# Redesigning a Small Helical Binder for an ArsR-Type Domain

## The starting design and how it sits

The target is the HTH arsR-type domain-containing protein from Bacteria; such domains are best known from DNA-binding transcriptional regulators. Structures and binding effects alike are computed here, not measured, and either could be wrong.

Target sequence: MMKTEEIAKAFKELGHATRLLVFKRLVKAGEKGVSVGTLKDELDIPNSTLSHHISSLVSAGLIKQKREGRVLYCSVEYDKLLSVISFLQDECCIEDTK

The binder is a 74-residue minibinder.

Starting design: QSEAERLAELVREADDNEQAATILRFYYENNIIDDPAAEEAIKLVLKGDLEEAVKKIKAVIEKYEAEKEEEEEQ

The two are predicted to dock like this:
């Protein structure tokens, strides 16, 4: 099913400790997001490593980037996040009640 | 390990040529690298010319780092 494959891709990319930290940091920031420079400073990892993790999260549709002047901001795709959560919760335990 | 070598390693370990190209594109975008040689490296990766791509990648990154240091000193 096409929707299941999209959810699986999201889990695959979130299944990395650093990408989880990046994602959670962006969830906390809300709609404004966090600049790439701020993420790099907070995580203290090489630019190439961070840019690779960002690319993985973008390819899964979990985050987006927006350039404002010389600053590049990352933010969460909240509709996608909610879809992942809903996929796991939908029809939870419905066969337990009769 | 230098930034150039880290980036080359990521490109070599990519699942396929398109992932390798994506890695480069995000690196260039995140670091505001707008150099024709950067585009040449992406083209080489997409063709599968990995050794030549790595040579271009290292040259681009070394140039970018040198230019960044000069700007910070001014």
């Amino acid at each position: 099913m096409m929707k299941t494959e999209e959810i699986a891709k999201a889990f695959k990319e979130l299944g990395h400790a650093t990408r989880l930290l990046v994602f959670k940091r962006l969830v906390k920031a809300g709609e404004k997001g966090v600049s790439v420079g701020t993420l790099k400073d907070e995580l203290d990892i090489p630019n190439s490593t961070l840019s690779h993790h960002i690319s993985s999260l973008v390819s899964a549709g979990l985050i987006k980037q927006k350039r404002e002047g010389r600053v590049l901001y990352c933010s969460v795709e909240y509709d996608k996040l909610l879809s992942v959560i809903s996929f796991l919760q939908d029809e939870c335990c419905i066969e337990d009640t009769k | 390990q230098s930034e150039a070598e880290r980036l080359a390693e990521l490109v070599r370990e990519a699942d396929d040529n398109e992932q390798a190209a994506t890695i480069l594109r995000f690196y260039y975008e995140n670091n505001i690298i707008d150099d024709p040689a950067a585009e040449e490296a992406i083209k080489l990766v997409l063709k599968g010319d990995l050794e030549e791509a790595v040579k271009k990648i290292k040259a681009v990154i070394e140039k970018y780092e040198a230019e960044k240091e000069e700007e910070e000193e001014q």

In the predicted complex, the binder's first two helices lie against a target helix running from about Asn47 to Val58. From helix 1, binder Glu3 hydrogen-bonds to the target's Ser48, both to its backbone and to the residue more broadly. Arg6 rests on the target's Pro46, Leu7 on Ser48, and Leu10 on Ser48 and His52.

Helix 2 covers the other side. Ile23 meets the target's His52, and Phe26 fills a patch made by Ile54, Ser55, Val58 and Gln65. Tyr27 lies on Asn47 and Ser48, while Asn31 hydrogen-bonds to Asn47. Glu29 forms a salt bridge with the target's Arg67, and its backbone hydrogen-bonds to the same residue. Asn30 touches Val36 and Ser51 and hydrogen-bonds to Gln65. Just past the helix, Ile32 lies against Arg70.

## L7S + E29Y

The first design changed both binding helices. On helix 1, Leu7, which rested on the target's Ser48, became serine. On helix 2, Glu29, the salt-bridge partner of the target's Arg67, became tyrosine. The pair underperformed the starting design in silico, so the start remained the running best. The new contacts could not be placed reliably. One likely factor is charge: tyrosine has no negative charge to offer Arg67. The two swaps were not separated.

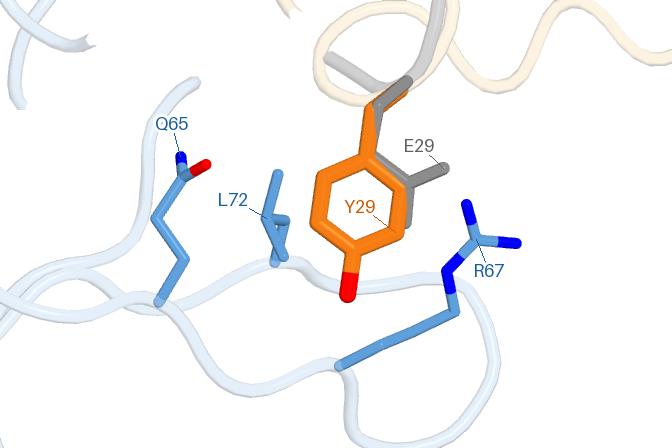
E29Y beside the target's Gln65, Arg67 and Leu72, with the old side chain in gray, the new one in orange and target residues in blue. Throughout, dashed lines are the polar contacts of just the one model drawn; the description keeps to bonds found in a majority of the models.

## L7Q + Q19L

Here Leu7 was swapped for glutamine, and Gln19 on helix 2, which had no steady contact with the target, for leucine. Predicted affinity fell sharply, and the running best stood. The model gave no dependable picture of either new side chain. Glutamine is polar where leucine was greasy, which may have cost some of the contact with the target's Ser48, but Leu19 could also have contributed.

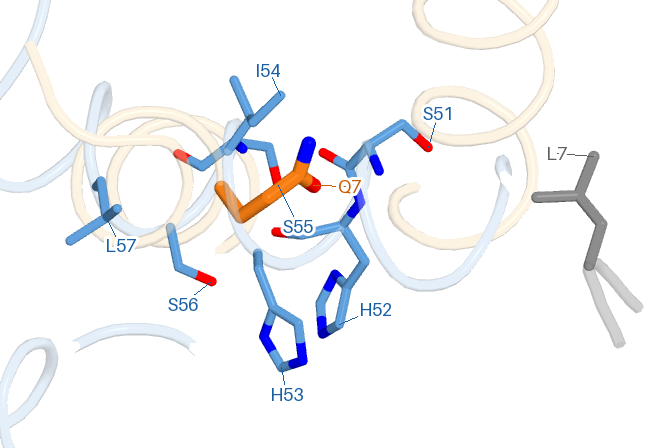
L7Q laid onto the earlier design's pose, near target residues including Ser51, His52, Ile54 and Ser55.

## I61V

This single swap was on helix 4, away from the interface. Ile61 touched nothing steady on the target, and valine is the same kind of side chain, one carbon shorter. The design outperformed the start in silico and became the new running best. Val61 made no steady target contact either, so the contacts do not explain the gain.

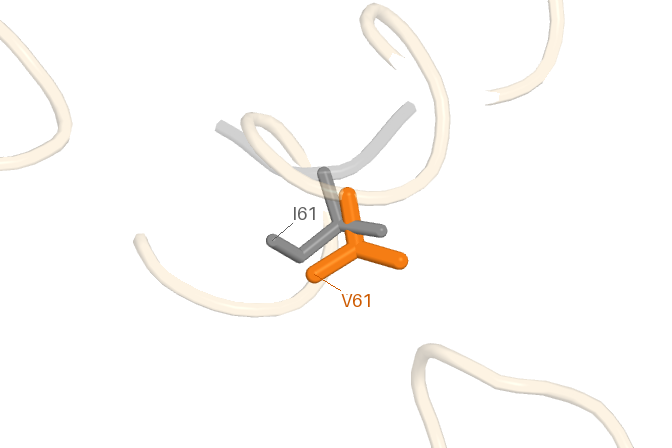
I61V on helix 4, with no target residue close enough to be drawn.

## E3V + I23T

Glu3, with its hydrogen bonds to the target's Ser48, became valine, and Ile23, which lay against His52, became threonine. The combination was predicted to weaken binding greatly, and it was dropped. Neither new residue could be positioned with confidence. Valine cannot hydrogen-bond through its side chain, so the loss of Glu3's bonds is a reasonable suspect, though the threonine was never tested apart from it.

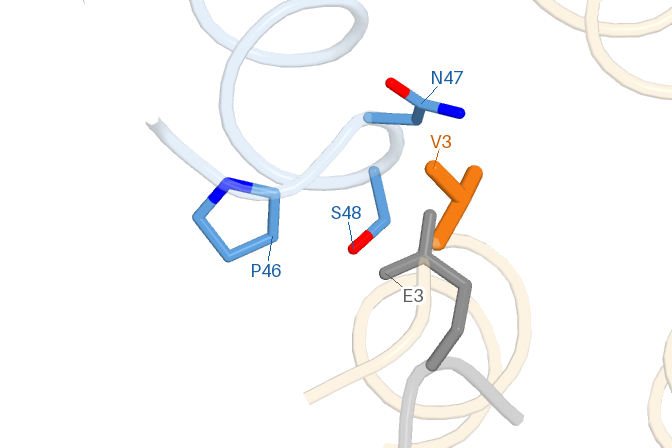
E3V laid onto the earlier design's pose, near the target's Pro46, Asn47 and Ser48.

## R6N + N31D

Arg6, resting on the target's Pro46, became asparagine; Asn31, which touched and hydrogen-bonded to Asn47, became aspartate. This design was expected to bind less well than the running best, which was kept. Yet new contacts did appear: Asn6 hydrogen-bonded to the target's Ser48 and Thr49, and Asp31 formed a salt bridge with Lys40. Meanwhile Glu3 shifted some of its contact from Ser48 to Pro46. The contacts alone do not account for the drop.

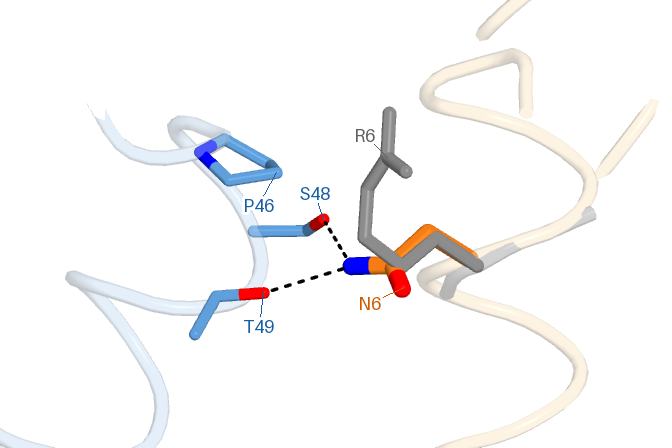
R6N near the target's Pro46, Ser48 and Thr49.

## L10F + I32D

Leu10 on helix 1, which lay on the target's Ser48 and His52, was swapped for phenylalanine. Ile32, in the loop after helix 2 and against Arg70, was swapped for aspartate. Together they were predicted to strengthen binding, and both were carried forward in the new running best. Phe10 touched Thr49 as well as Ser48 and His52, and Asp32 formed a salt bridge with Arg67. Binder Asp15 also paired with the target's Lys12, while Leu7 lost its contact with Ser48. A larger nonpolar surface and an added opposite charge both plausibly helped; their shares are unknown.

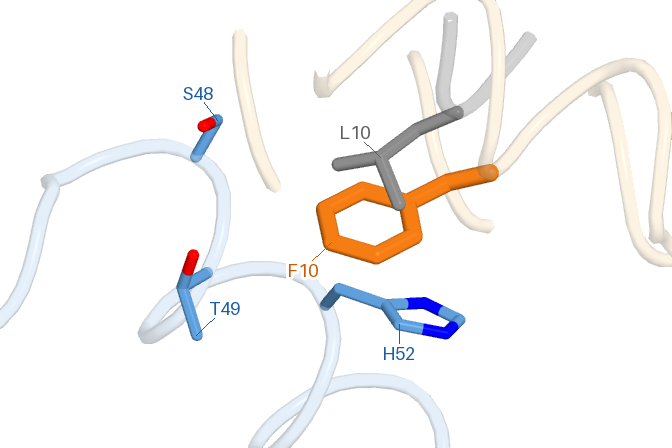
L10F near the target's Ser48, Thr49 and His52.

## Y27Q + N30S

Two neighbors in the middle of the helix 2 contact changed at once. Tyr27, lying on the target's Asn47, Ser48 and Ser51, became glutamine. Asn30, which touched Val36 and Ser51 and hydrogen-bonded to Gln65, became serine. In silico the design fell far behind the running best, which was retained. The interface was no longer predicted clearly. Glutamine lacks tyrosine's broad aromatic ring, and serine is shorter than asparagine, so either swap may have removed useful contact.

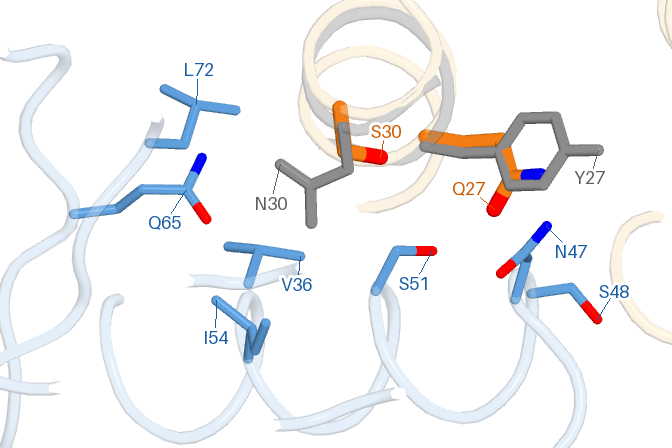
N30S and Y27Q laid onto the earlier design's pose, near target residues including Val36, Asn47, Ser51 and Gln65.

## R12K

Arg12 on helix 1 had no steady contact with the target, and lysine kept its positive charge. Predicted affinity was essentially unchanged, so the swap was not adopted. Lys12 likewise touched nothing steady, although Asn30 lost its contact with the target's Val36. An exchange of like charges away from the target would be expected to matter little.

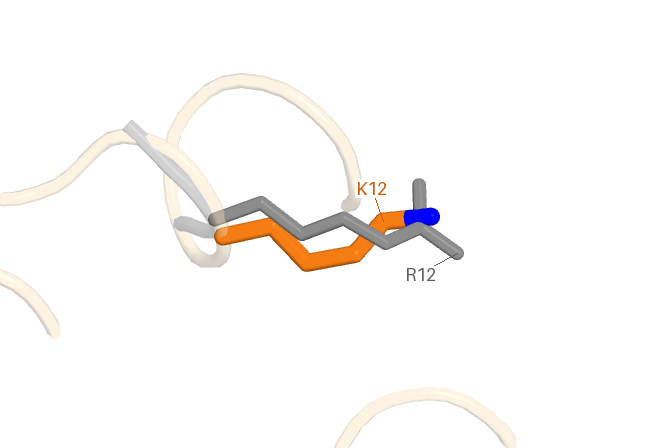
R12K on helix 1, with no target residue close enough to be drawn.

## E3D + F10M

Glu3 by now hydrogen-bonded to the backbone of both Asn47 and Ser48 on the target, as well as to Ser48 more broadly. It became aspartate, while Phe10, on Ser48, Thr49 and His52, became methionine. The design was predicted to do about as well as the running best, which stayed in place. Asp3 kept its bonds to Ser48 but lost the one to Asn47. Met10 touched only His52, Leu7 regained Ser48, and the Asp15–Lys12 salt bridge disappeared. Both swaps kept the basic character of the side chain, acidic or nonpolar, which may be why so little changed.

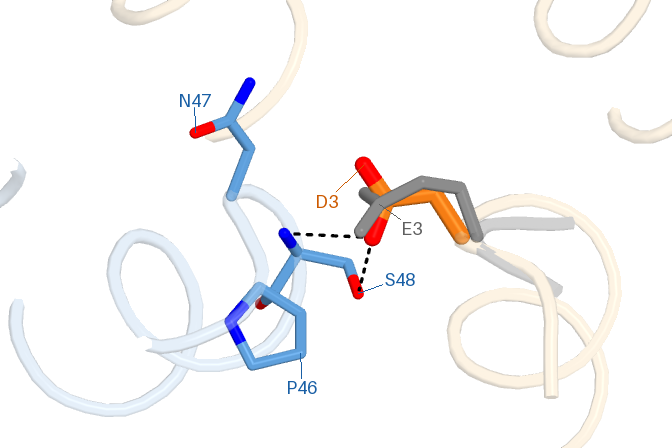
E3D near the target's Pro46, Asn47 and Ser48.

## F26W

This design tested one residue alone: Phe26, set among the target's Ile54, Ser55, Val58 and Gln65, became tryptophan. The swap was expected to hurt binding badly, and the running best was unchanged. No trustworthy set of contacts emerged for Trp26. Tryptophan is also aromatic but bulkier, so a likely reading is that the space here suits phenylalanine's size.

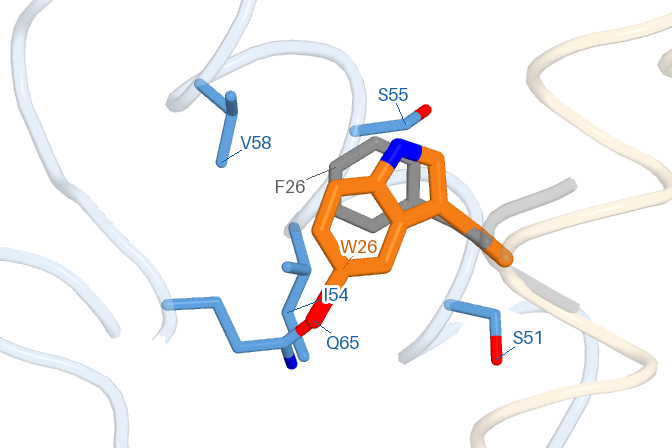
F26W near the target's Ser51, Ile54, Ser55, Val58 and Gln65.

## E3Y + F26W

The same tryptophan was tried again, now with Glu3, the residue bonded to the target's Asn47 and Ser48, changed to tyrosine. This too was predicted to bind far more weakly, and it was set aside. Where the new side chains sit remained unclear. Trp26 had already been enough for a large predicted loss by itself, so this design says little about Tyr3.

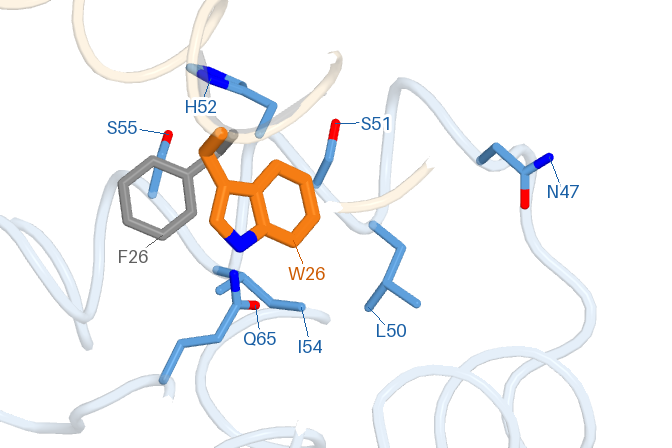
F26W laid onto the earlier design's pose, near target residues including Asn47, Ser51, Ile54 and Gln65.

## F10H + F26L

Both phenylalanines facing the target changed: Phe10, on Ser48, Thr49 and His52, to histidine, and Phe26, on Ile54, Ser55, Val58 and Gln65, to leucine. Predicted affinity fell steeply, leaving the running best as it was. The new contacts could not be read with any certainty. Leucine is nonpolar but smaller and has no ring, so it may fill the Phe26 site less well; histidine is more polar than phenylalanine. Either could be responsible.

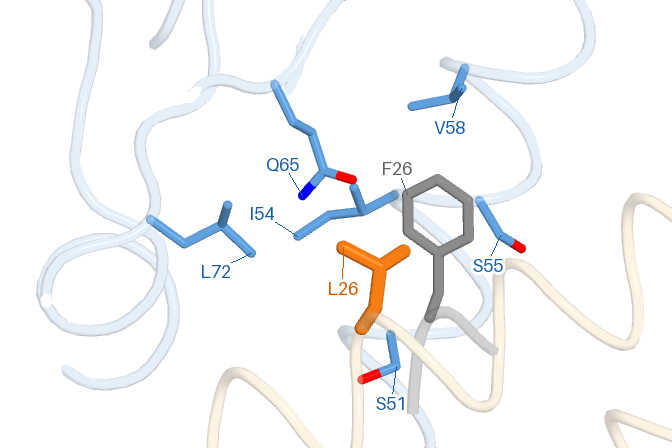
F26L near target residues including Ile54, Ser55, Val58 and Gln65.

## I23W + N31K

Ile23, against the target's His52, became tryptophan, and Asn31, hydrogen-bonded to Asn47, became lysine. The design trailed the running best by a wide margin in silico and was not kept. Its binding pose was too uncertain to interpret. Tryptophan is much larger than isoleucine and may not fit beside His52, but the lysine's part cannot be ruled out.

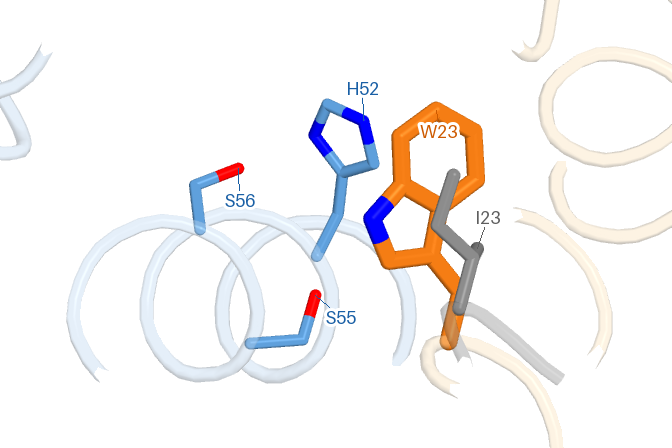
I23W near the target's His52, Ser55 and Ser56.

## E3S + R6A

Two neighbors on helix 1 were cut back. Glu3, bonded to the target's Asn47 and Ser48, became serine; Arg6, which touched Pro46 and hydrogen-bonded to Ser48, became alanine. This was predicted to weaken binding severely, and the running best held. The altered end of the interface was not resolved. Serine has no negative charge and a short reach, while alanine cannot hydrogen-bond through its side chain, so both losses may count.

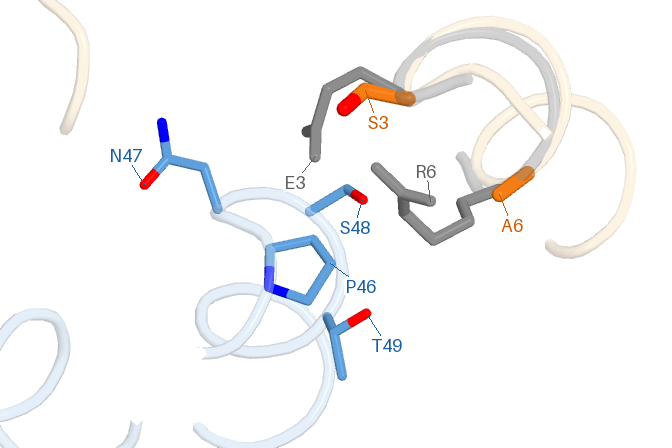
E3S and R6A laid onto the earlier design's pose, near the target's Pro46, Asn47, Ser48 and Thr49.

## E3S + K68H

Serine returned at position 3, this time with Lys68 on helix 4, which only grazed the target's Asn47, changed to histidine. Again the expected harm was large, and neither swap was kept. The model did not settle on clear contacts. Since Lys68 had so little to lose, replacing Glu3 is the likelier cause, though still not an isolated one.

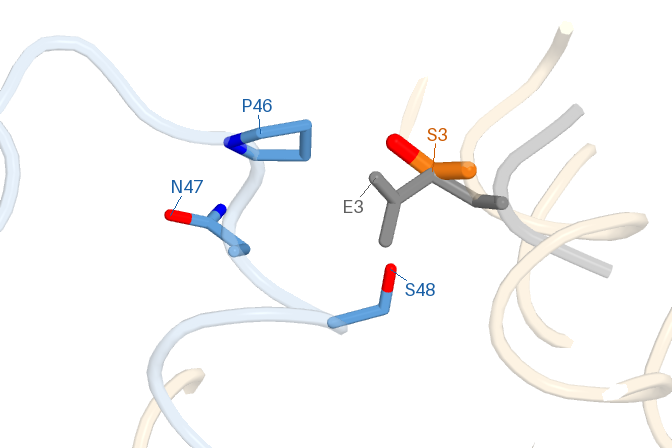
E3S near the target's Pro46, Asn47 and Ser48.

## R6N + F10S

Arg6, on the target's Pro46 and Ser48, became asparagine, and Phe10, on Ser48, Thr49 and His52, became serine. The design did far worse in silico than the running best, which survived. Asn6 made only marginal contact with the target, and Ser10 reached His52 alone, with a hydrogen bond. Glu3 lost its bond to Asn47's backbone, Asn30 lost Ser51, and binder Asp15 came near the target's Glu13, a like charge. Serine offers much less surface than phenylalanine, which probably contributed.

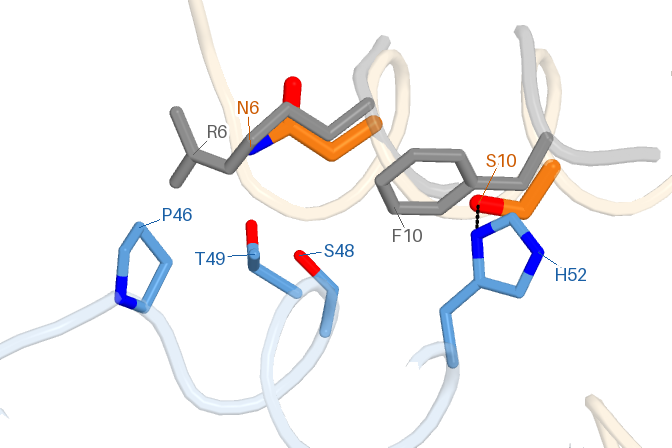
F10S and R6N near the target's Pro46, Ser48, Thr49 and His52.

## E3D + N31Y

Aspartate came back at position 3 in place of Glu3, with its bonds to the target's Asn47 and Ser48. Alongside it, Asn31, hydrogen-bonded to Asn47, became tyrosine. The pair was predicted to strengthen binding, and both swaps entered the new running best. Asp3 held its bonds to Ser48. Tyr31 hydrogen-bonded to Asn47's backbone and lay across Asn47 and Ser51. Leu7 regained Ser48, though Arg6's bond to Ser48, the Asp15–Lys12 salt bridge and Glu29's contact with Leu72 were lost. Tyrosine's larger surface is a plausible source of the gain, but it was not tested alone.

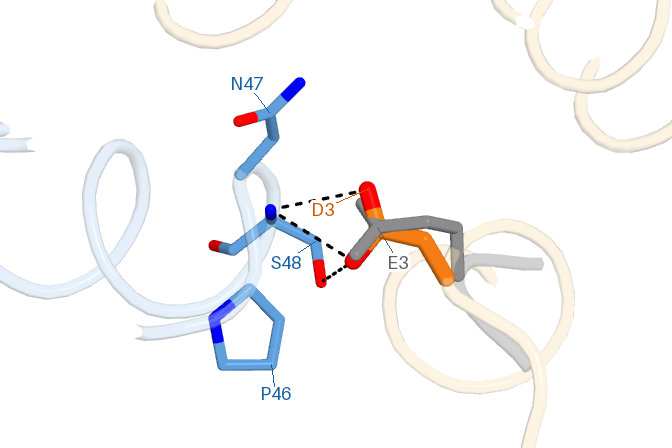
E3D near the target's Pro46, Asn47 and Ser48.

## F26N + E29Q

Phe26, still among the target's Ile54, Ser55, Val58 and Gln65, became asparagine, and Glu29, in its salt bridge with Arg67, became glutamine. Predicted affinity dropped heavily, and the running best was left unaltered. Asn26 kept only Ser55, with a hydrogen bond. Gln29 kept its backbone bond to Arg67 and touched Leu72, but the salt bridge was gone. Trading a nonpolar ring for a small polar group probably gave up much of the contact at this site, with the lost charge as a possible second cause.

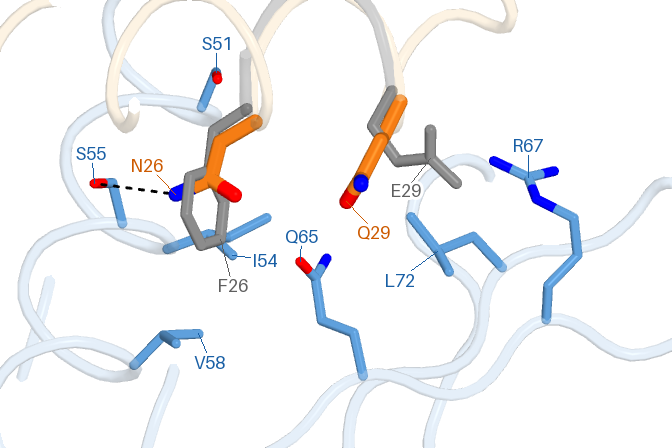
F26N and E29Q near target residues including Ile54, Ser55, Val58, Gln65 and Arg67.

## The final design

The overall best is the design carrying E3D, L10F, N31Y, I32D and I61V. It is predicted to bind far better than the start, though whether it binds at all is unknown.

Final design: QSDAERLAEFVREADDNEQAATILRFYYENYDIDDPAAEEAIKLVLKGDLEEAVKKIKAVVEKYEAEKEEEEEQ

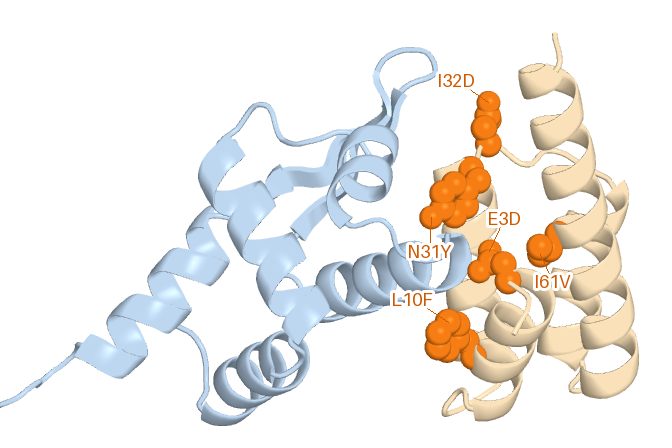
The whole final complex, with the target in pale blue, the binder in pale orange, and side chains that differ from the start as orange spheres.

## What this target wants from a binder

The predictions favor a nonpolar patch bordered by well-placed polar and charged groups. The clearest lesson is at position 26, facing the target's Ile54, Ser55, Val58 and Gln65: phenylalanine is favored, and tryptophan alone brought a large predicted loss. Leucine and asparagine also appeared only in much weaker designs, each with a partner swap.

At position 10, beside the target's His52, a sizeable nonpolar side chain looks best. Phenylalanine came with a predicted gain and methionine with little change, while histidine and serine came with large losses, always in combination. Position 3 seems to want an acid near Ser48: glutamate and aspartate both served, whereas valine, tyrosine and serine all sat in much weaker designs.

Tyrosine is favored at position 31, over Asn47 and Ser51; aspartate and lysine there came with losses. An acid at position 29 suits Arg67, and one at position 32 may add to that. With less certainty, the predictions favor keeping Leu7, Ile23, Tyr27 and Asn30, and probably Arg6, since their replacements fared worse but never alone.

The main things to avoid are a change of size or polarity at position 26, small or polar groups at position 10, and loss of the acid at position 3. Finally, I61V is a reminder that a swap far from the target can shift a prediction for reasons the contacts do not show.